# Designing a minibinder against a DUF4276 family protein

A phenylalanine sits on a strand of our target, offering its flat, oily ring to a binder, with a methionine on a nearby helix and charged side chains around them. The target is a DUF4276 family protein from Actinomycetes, possibly a single domain of it, and the binder has 64 residues.

Target sequence: MTRIVASVVEGHGEVKALPELLRRITNEAGIFDSQVAEPFRLGRDHMRSTKVRDAVRMQWANINQRGGIGVVVVLYDSDDDDPQQCVKATREALEGQEAVVAVAVREYEAWFLAGIESLRDHRAVKDDAAYPKDPEAKRGAKEALQEQMIENYAETRHQVAFSSRLDLDATARRSPSFARFREQFLASLTAA

Starting binder: MDEDEEESRRRAEEFLRENYSEEELEELRENDDIETVLDNWSFLERLFPDSPRKQRRFIQGFLR

The two are predicted to dock like this:
């Protein structure tokens, strides 16, 4: 029986990047009977309104057409907001719809900073790329990532490429939001 | 925006023009719901193939 991994994401880059990241998380956890579905894209301002409930319902409809077993992941950036309040507001807006609510603290790119050393063998990343600071301390992850690159960062190209190469364990050691996301996603997927 | 996404958005715009009055479209624009429809049109087409009624229901935010 195939478990469907569905998602609701904020940006154009995540439409391609998150499915790749979810596939890697499941494979590295030894889960080979899941399939990742196309994300539903929802603007950030809607992630804490009834629109997120509607998007999650659409992904459950998708799961139900494909066997009825799966998980829905909602993922967006906290930016300057309090991540715990983001999660609380989204859960309230879901009105009981089941989903894993994954808030990347500050920006999705902060996860790349957390694992930046594992990205050094990508052609766009400097051979000595490093980020010794706390990747979740402040906004500016895209700018900090750009400083570690030898070409301009492009969300739609590099987000998926870096997600496919990122060392997940190294990233989890440096990013509490990534660690929580991975843990909650795997717990939900295995309980499905 | 890639070519498939642009084509999908054009089909969504055609559906809206064919199925909604200008007054209804103004209301959708005021709520910024148009962009959600345009962004996900291919998803809606795959989820509700050949069902304009179900597609219209999503646009109104109403799978219950």
């Amino acid at each position: 029986m195939t478990r469907i991994v569905a998602s609701v994401v904020e940006g154009h880059g995540e439409v391609k990047a998150l499915p790749e990241l979810l596939r890697r998380i499941t494979n590295e956890a030894g889960i080979f009977d899941s399939q990742v579905a196309e994300p539903f894209r929802l603007g950030r301002d809607h992630m804490r309104s009834t629109k997120v409930r509607d998007a999650v319902r659409m992904q459950w409809a998708n799961i139900n057409q494909r066997g009825g077993i799966g998980v829905v992941v909602v993922l967006y950036d906290s930016d300057d907001d309090d991540p715990q309040q983001c999660v609380k507001a989204t859960r309230e807006a879901l009105e009981g719809q089941e989903a894993v609510v994954a808030v990347a603290v500050r920006e999705y790119e902060a996860w790349f900073l957390a694992g930046i050393e594992s990205l050094r063998d990508h052609r766009a990343v400097k051979d000595d790329a490093a980020y010794p600071k706390d990747p979740e301390a402040k906004r500016g992850a895209k700018e900090a990532l750009q400083e570690q690159m030898i070409e301009n960062y492009a969300e739609t190209r590099h987000q998926v490429a870096f997600s496919s190469r990122l060392d997940l364990d190294a990233t989890a050691r440096r990013s509490p939001s990534f660690a929580r996301f991975r843990e909650q996603f795997l717990a939900s997927l295995t309980a499905a | 925006m890639d070519e498939d996404e642009e084509e999908s958005r054009r089909r969504a715009e055609e559906f809206l023009r064919e199925n909604y009055s200008e007054e209804e479209l103004e209301e959708l624009r005021e709520n910024d719901d148009i962009e959600t429809v345009l962004d996900n049109w291919s998803f809606l087409e795959r989820l509700f193939p050949d069902s304009p009624r179900k597609q219209r229901r999503f646009i109104q935010g109403f799978l219950r």

Every structure and every verdict on binding here comes from computation, with no experiment behind it.

The starting binder meets the target's F40 and M58 mainly through its third helix. Each step makes one or more swaps in the parent sequence, the best design so far, and is compared with it.

## 1. E5W

Problem: The binder's E5, in its first helix, grazes the target's H12. What does a bulky tryptophan do here?

Solution: Predicted binding is about the same, so the parent sequence stays. The tryptophan only brushes the target's R41, probably too lightly to matter. The binder's F62 also gains contact with the target's M58, to no evident benefit.

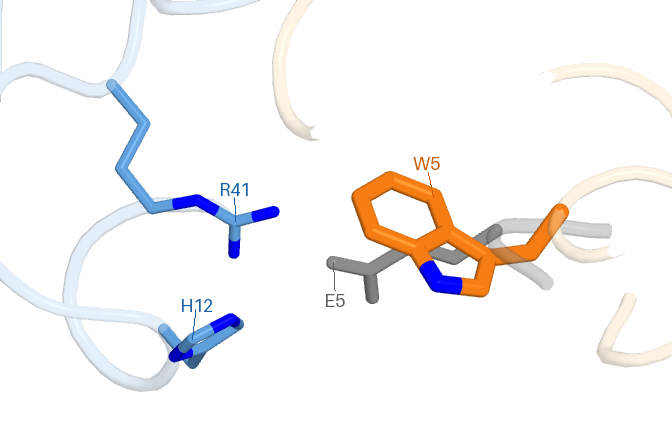
E5W near the target's H12 and R41, with the old side chain in gray, the new one in orange and target residues in blue. Dashes in these pictures mark polar contacts in a single prediction; only those that persist from model to model count as bonds in the text.

## 2. D33Q, T36Y and F58V

Problem: In the binder's third helix, D33 forms a salt bridge with the target's K51, and T36 rests on the target's F40. In its fourth, F58 lies against the target's F40 and M58. What if they become glutamine, tyrosine and valine?

Solution: The trio is predicted to impair binding and is dropped. The model cannot place the binder reliably. A lost charge, added bulk or a missing ring could each be responsible.

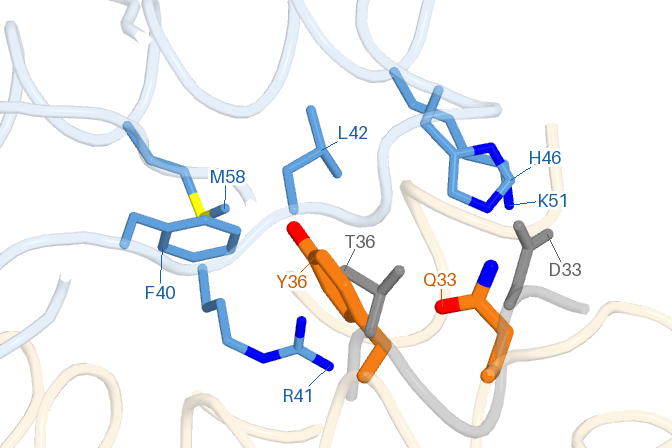
T36Y and D33Q, with the target's F40, R41, L42, H46, K51 and M58.

## 3. E5A

Problem: We return to the binder's E5 and its faint contact with the target's H12. How does a small alanine compare?

Solution: Predicted binding hardly moves, and E5 remains. Alanine makes no lasting contact with the target. With large and small replacements both neutral, this position seems to contribute little.

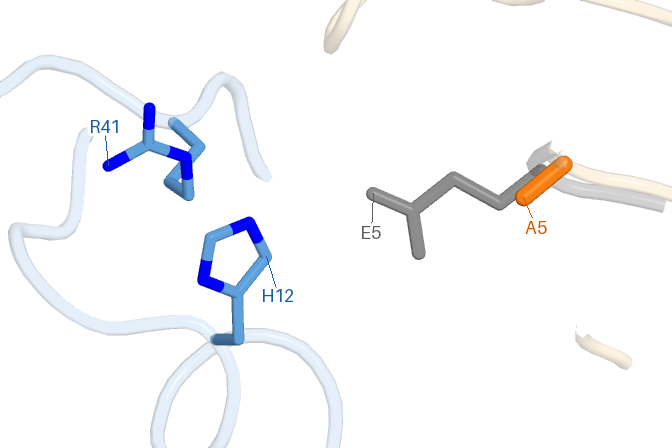
E5A, with the target's H12 and R41.

## 4. T36F

Problem: The binder's T36 leans on the target's F40. What happens when one ring is offered another?

Solution: Phenylalanine is predicted to impair binding severely, so threonine stays. No dependable pose emerges. The space probably suits a compact side chain, a reading that also fits the tyrosine in step 2.

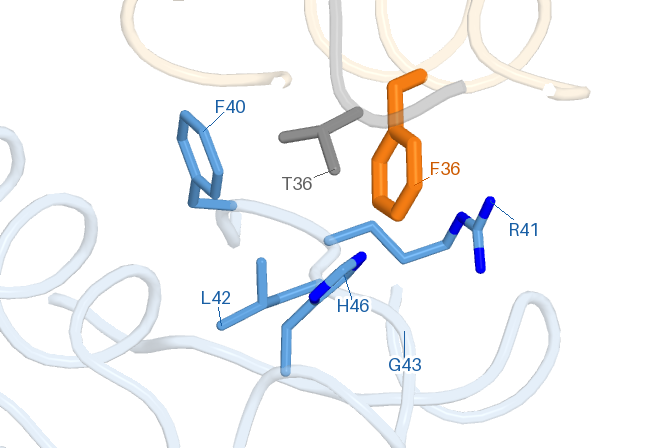
T36F, with the target's F40, R41, L42, G43 and H46.

## 5. F43Y

Problem: The binder's F43, in the third helix, nestles against the target's F40, M58 and Q59. What does adding a hydroxyl do?

Solution: This swap is predicted to impair binding and is set aside. Tyrosine keeps those neighbours and forms hydrogen bonds with the target's Q59 and N62, but the binder's L47 loses the target's M58. The new bonds may not repay the cost of burying a polar group and disturbing the packing.

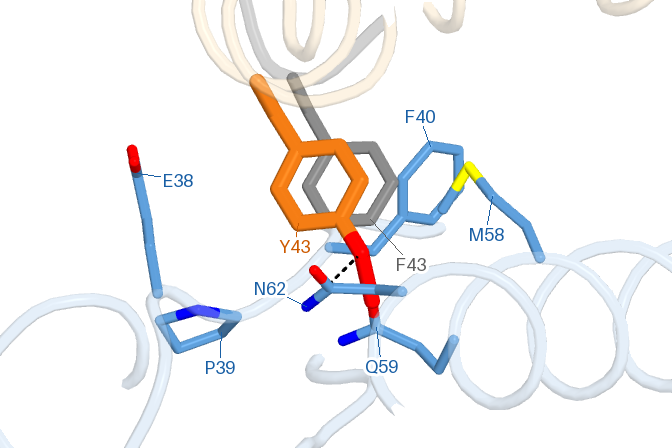
F43Y among the target's E38, P39, F40, M58, Q59 and N62.

## 6. D2E

Problem: Near the binder's N-terminus, D2 makes glancing contact with the target's K16. Does a longer acid change anything?

Solution: The prediction is essentially unchanged, and the parent sequence stands. Glutamate finds no regular partner, suggesting that this end of the binder matters little to the interface.

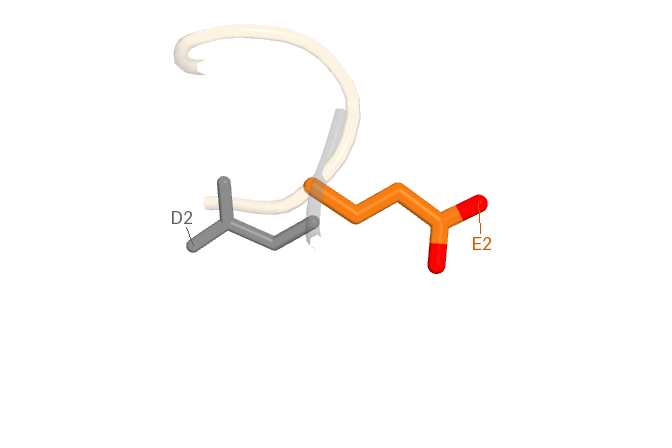
D2E, with the old binder laid onto the new pose and no target residue close enough to draw.

## 7. L44R, R46H and G61S

Problem: In the binder's third helix, L44 skims the target's M58 and R46 forms a salt bridge with the target's E38. The binder's G61, in the fourth helix, just reaches the target's D54. How do arginine, histidine and serine fare in their places?

Solution: Together they are predicted to impair binding, and none is kept. The pose becomes uncertain. Histidine is a short, mostly neutral partner for an acid, and arginine brings charge toward an oily surface, but we cannot apportion the blame.

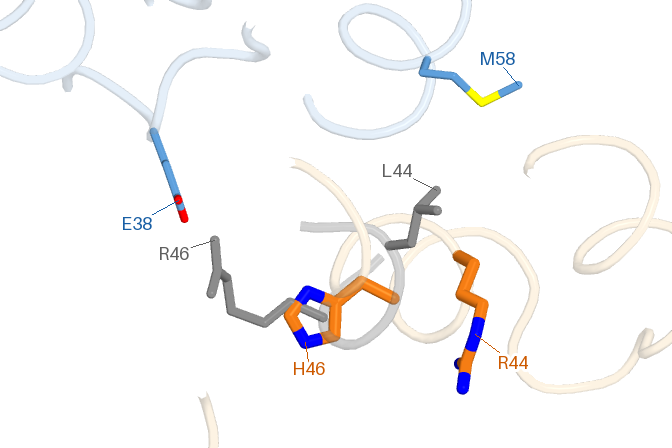
R46H and L44R, with the target's E38 and M58.

## 8. F43L, L47V and G61Y

Problem: The binder's F43 touches the target's F40, M58 and Q59. The binder's L47 lies against the target's M58, A61 and N62, with a backbone hydrogen bond to Q65, while the binder's G61 is at the fringe of the target's D54. What follows from shrinking the first two and enlarging the third?

Solution: The combination is predicted to improve binding and becomes the parent sequence. Leucine keeps the target's F40 and M58 but gives up Q59, valine preserves its predecessor's contacts, and tyrosine settles against the target's D54. Smaller side chains may seat the helix better while the ring adds surface, though this step credits no single swap.

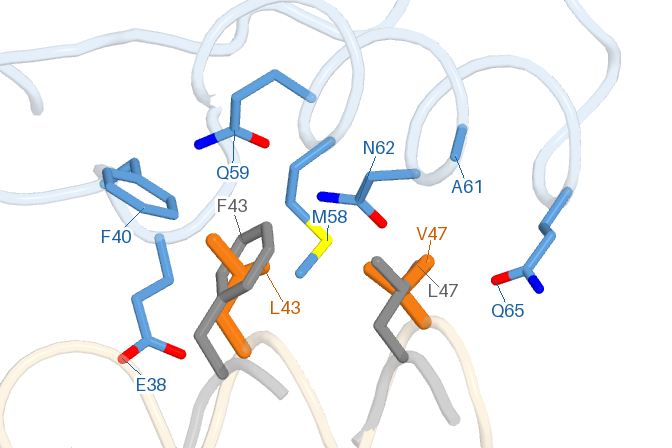
F43L and L47V, with the target's E38, F40, M58, Q59, A61, N62 and Q65.

## 9. R53E

Problem: The binder's R53, in the fourth helix, has no consistent contact with the target. What does reversing its charge do?

Solution: Glutamate is predicted to improve binding, and we carry it forward. It has no consistent partner either, so direct contacts do not explain the gain. Less repulsion from the target's basic residues is one possibility, and a steadier binder helix is another.

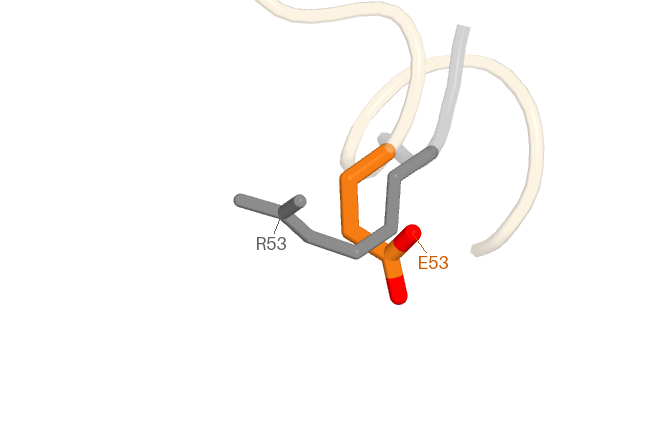
R53E in the binder, with no target residue near enough to show.

## 10. L43F

Problem: In the current parent sequence, the binder's L43 sits against the target's E38 and F40. What if phenylalanine returns?

Solution: The reversal is predicted to impair binding sharply, so leucine stays. The ring contacts the target's F40, M58, Q59 and N62, and the backbone hydrogen bond to the target's Q65 passes from the binder's R46 to its V47. The extra bulk may push the helix out of its preferred seat. In this background leucine is clearly favored, even though the ring touches more of the target.

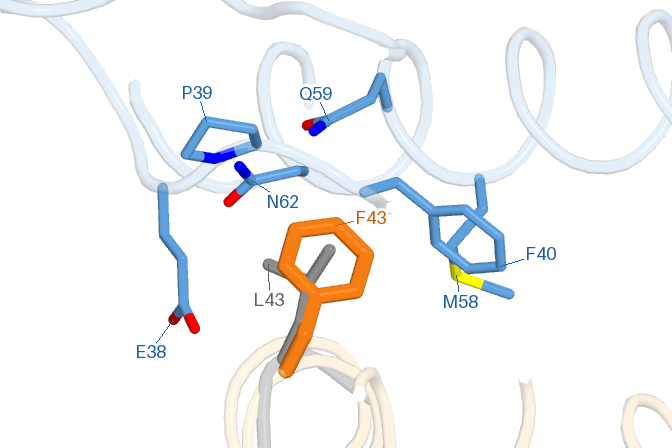
L43F, with the target's E38, P39, F40, M58, Q59 and N62.

## 11. N40M

Problem: The binder's N40, in the third helix, touches the target's F40 and forms a hydrogen bond to the backbone of its R41. How does an oily methionine do beside that ring?

Solution: It is predicted to impair binding greatly and is discarded. The complex has no trustworthy pose. Methionine cannot reproduce the amide's hydrogen bond, which probably holds the helix in register with the target's strand.

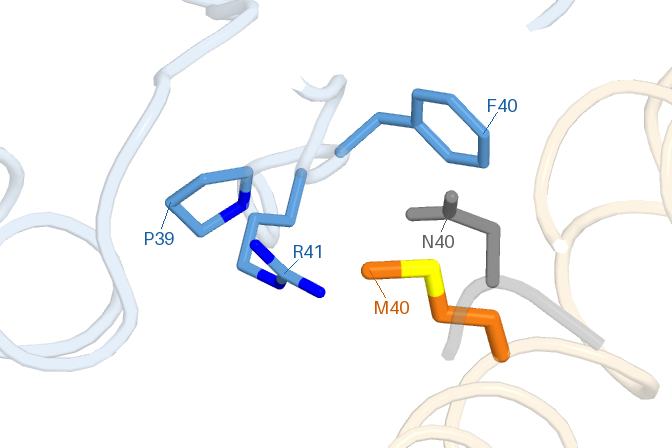
N40M beside the target's P39, F40 and R41.

## 12. D33S

Problem: The binder's D33 now has a hydrogen bond to the target's H46 as well as its salt bridge with K51. What does a short, neutral serine make of these partners?

Solution: The swap is predicted to impair binding, and aspartate is retained. Serine only grazes the target's K51. The binder's D32 and D39 lose contacts with the target's R41, and D39 loses its bond to the target's H12, although the binder's V47 gains a backbone bond to the target's Q65. The acid likely anchors this polar region, consistent with step 2.

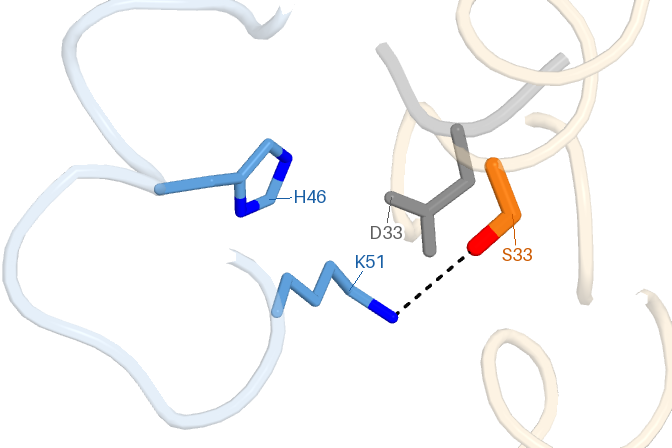
D33S, with the target's H46 and K51.

## 13. F62Y

Problem: The binder's F62, in the fourth helix, is tucked among the target's F40, L42, K51 and D54, with a backbone hydrogen bond to K51. What does a hydroxyl do here?

Solution: Tyrosine is predicted to impair binding, leaving the parent sequence in place. Of those target neighbours it keeps only K51, suggesting that the hydroxyl fits poorly in a partly oily pocket. The binder's N31 and L43 gain contacts, but its D32, D33 and D39 lose polar links to the target's R41, H46 and H12, respectively.

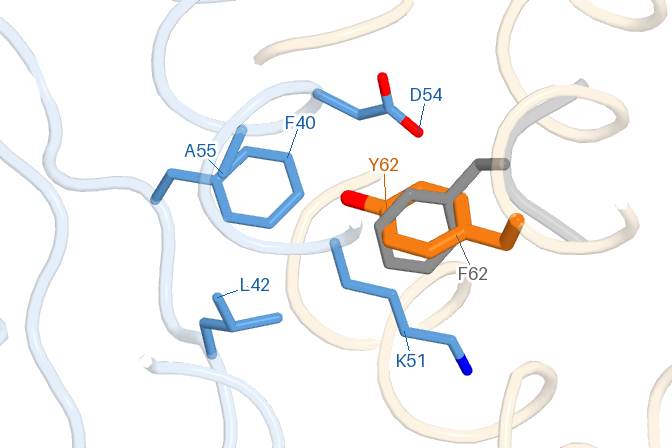
F62Y among the target's F40, L42, K51, D54 and A55.

## 14. L63Y

Problem: Next door, the binder's L63 lightly touches the target's K51. How does tyrosine compare?

Solution: This swap is predicted to impair binding, so we keep leucine. Tyrosine also just skims the target's K51. The binder's D2 gains a salt bridge to the target's K16 and its V47 a backbone bond to the target's Q65, but the same polar links vanish as in step 13. The binder may have shifted, though the local contact does not explain why.

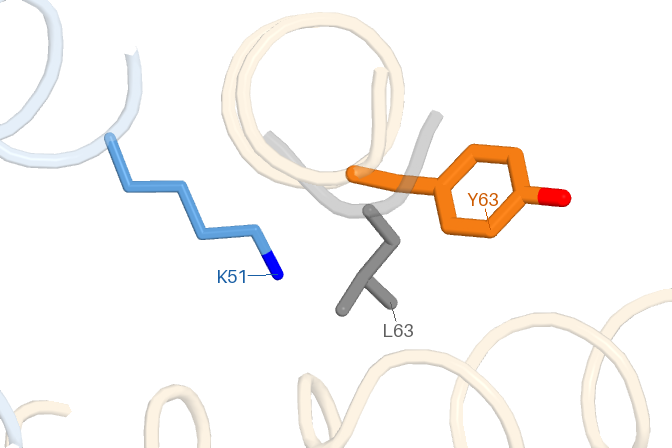
L63Y, with the target's K51.

## 15. S42G

Problem: The binder's S42, in the third helix, brushes the target's E38. What happens with no side chain at all?

Solution: Glycine is predicted to improve binding and joins the parent sequence. It makes no persistent contact, and glycine usually destabilizes helices, so the cause is unclear. It may leave more room around the target's E38.

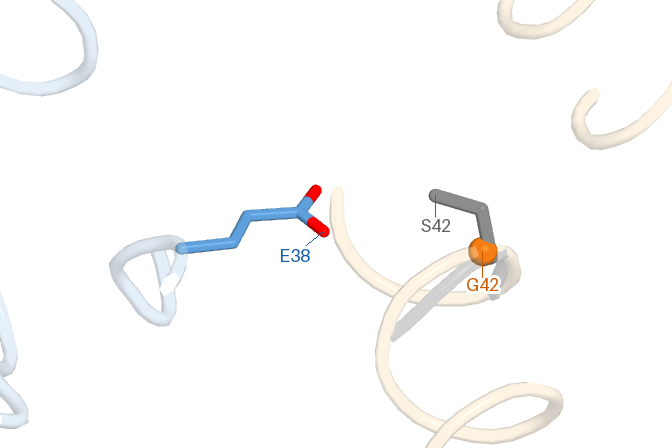
S42G, with the target's E38.

## What the predictions favor

The best design carries S42G, F43L, L47V, R53E and G61Y. Its interface is modelled with confidence, and it is predicted to bind far better than the starting binder.

Final binder: MDEDEEESRRRAEEFLRENYSEEELEELRENDDIETVLDNWGLLERVFPDSPEKQRRFIQYFLR

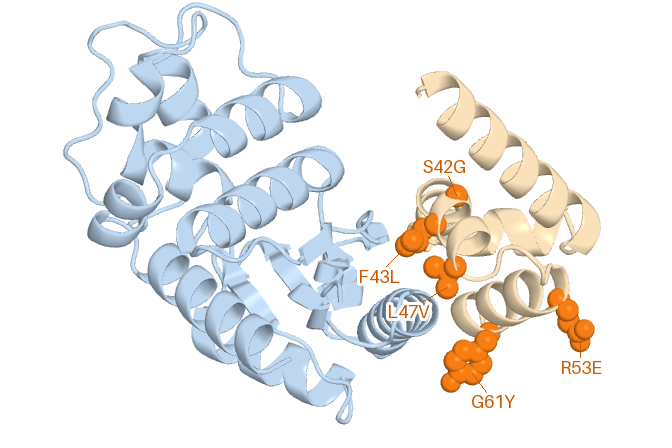
The final complex, with the target in pale blue, the binder in pale orange and side chains that differ from the start as orange spheres.

The predictions favor a closely fitted, oily cover for the target's F40 and M58. In the binder, compact T36 and L43 meet the target's F40, while L44, V47 and F48 meet its M58. The binder's F58 spans both, and its F62 reaches the target's F40 and L42. The binder's Y61 lies against the target's D54 and forms a hydrogen bond to the target's R53, though Y61 and V47 are never tested alone.

Around this core, the models favor matched polar partners. The binder's N40 bonds to the backbone of the target's R41, and its acidic D32 and D39 pair with that arginine's side chain. The binder's D33 bonds to the target's H46, and the binder's R46 pairs with the target's E38. Glutamate at binder position 53 and glycine at 42 help for reasons the contacts leave open.

The predictions argue against rings at binder positions 36 and 43, tyrosine at 62 or 63, and giving up the amide at 40 or the acid at 33. Swaps at binder positions 2 and 5 make little difference. On this target, the fit of a side chain appears to matter more than how much it touches.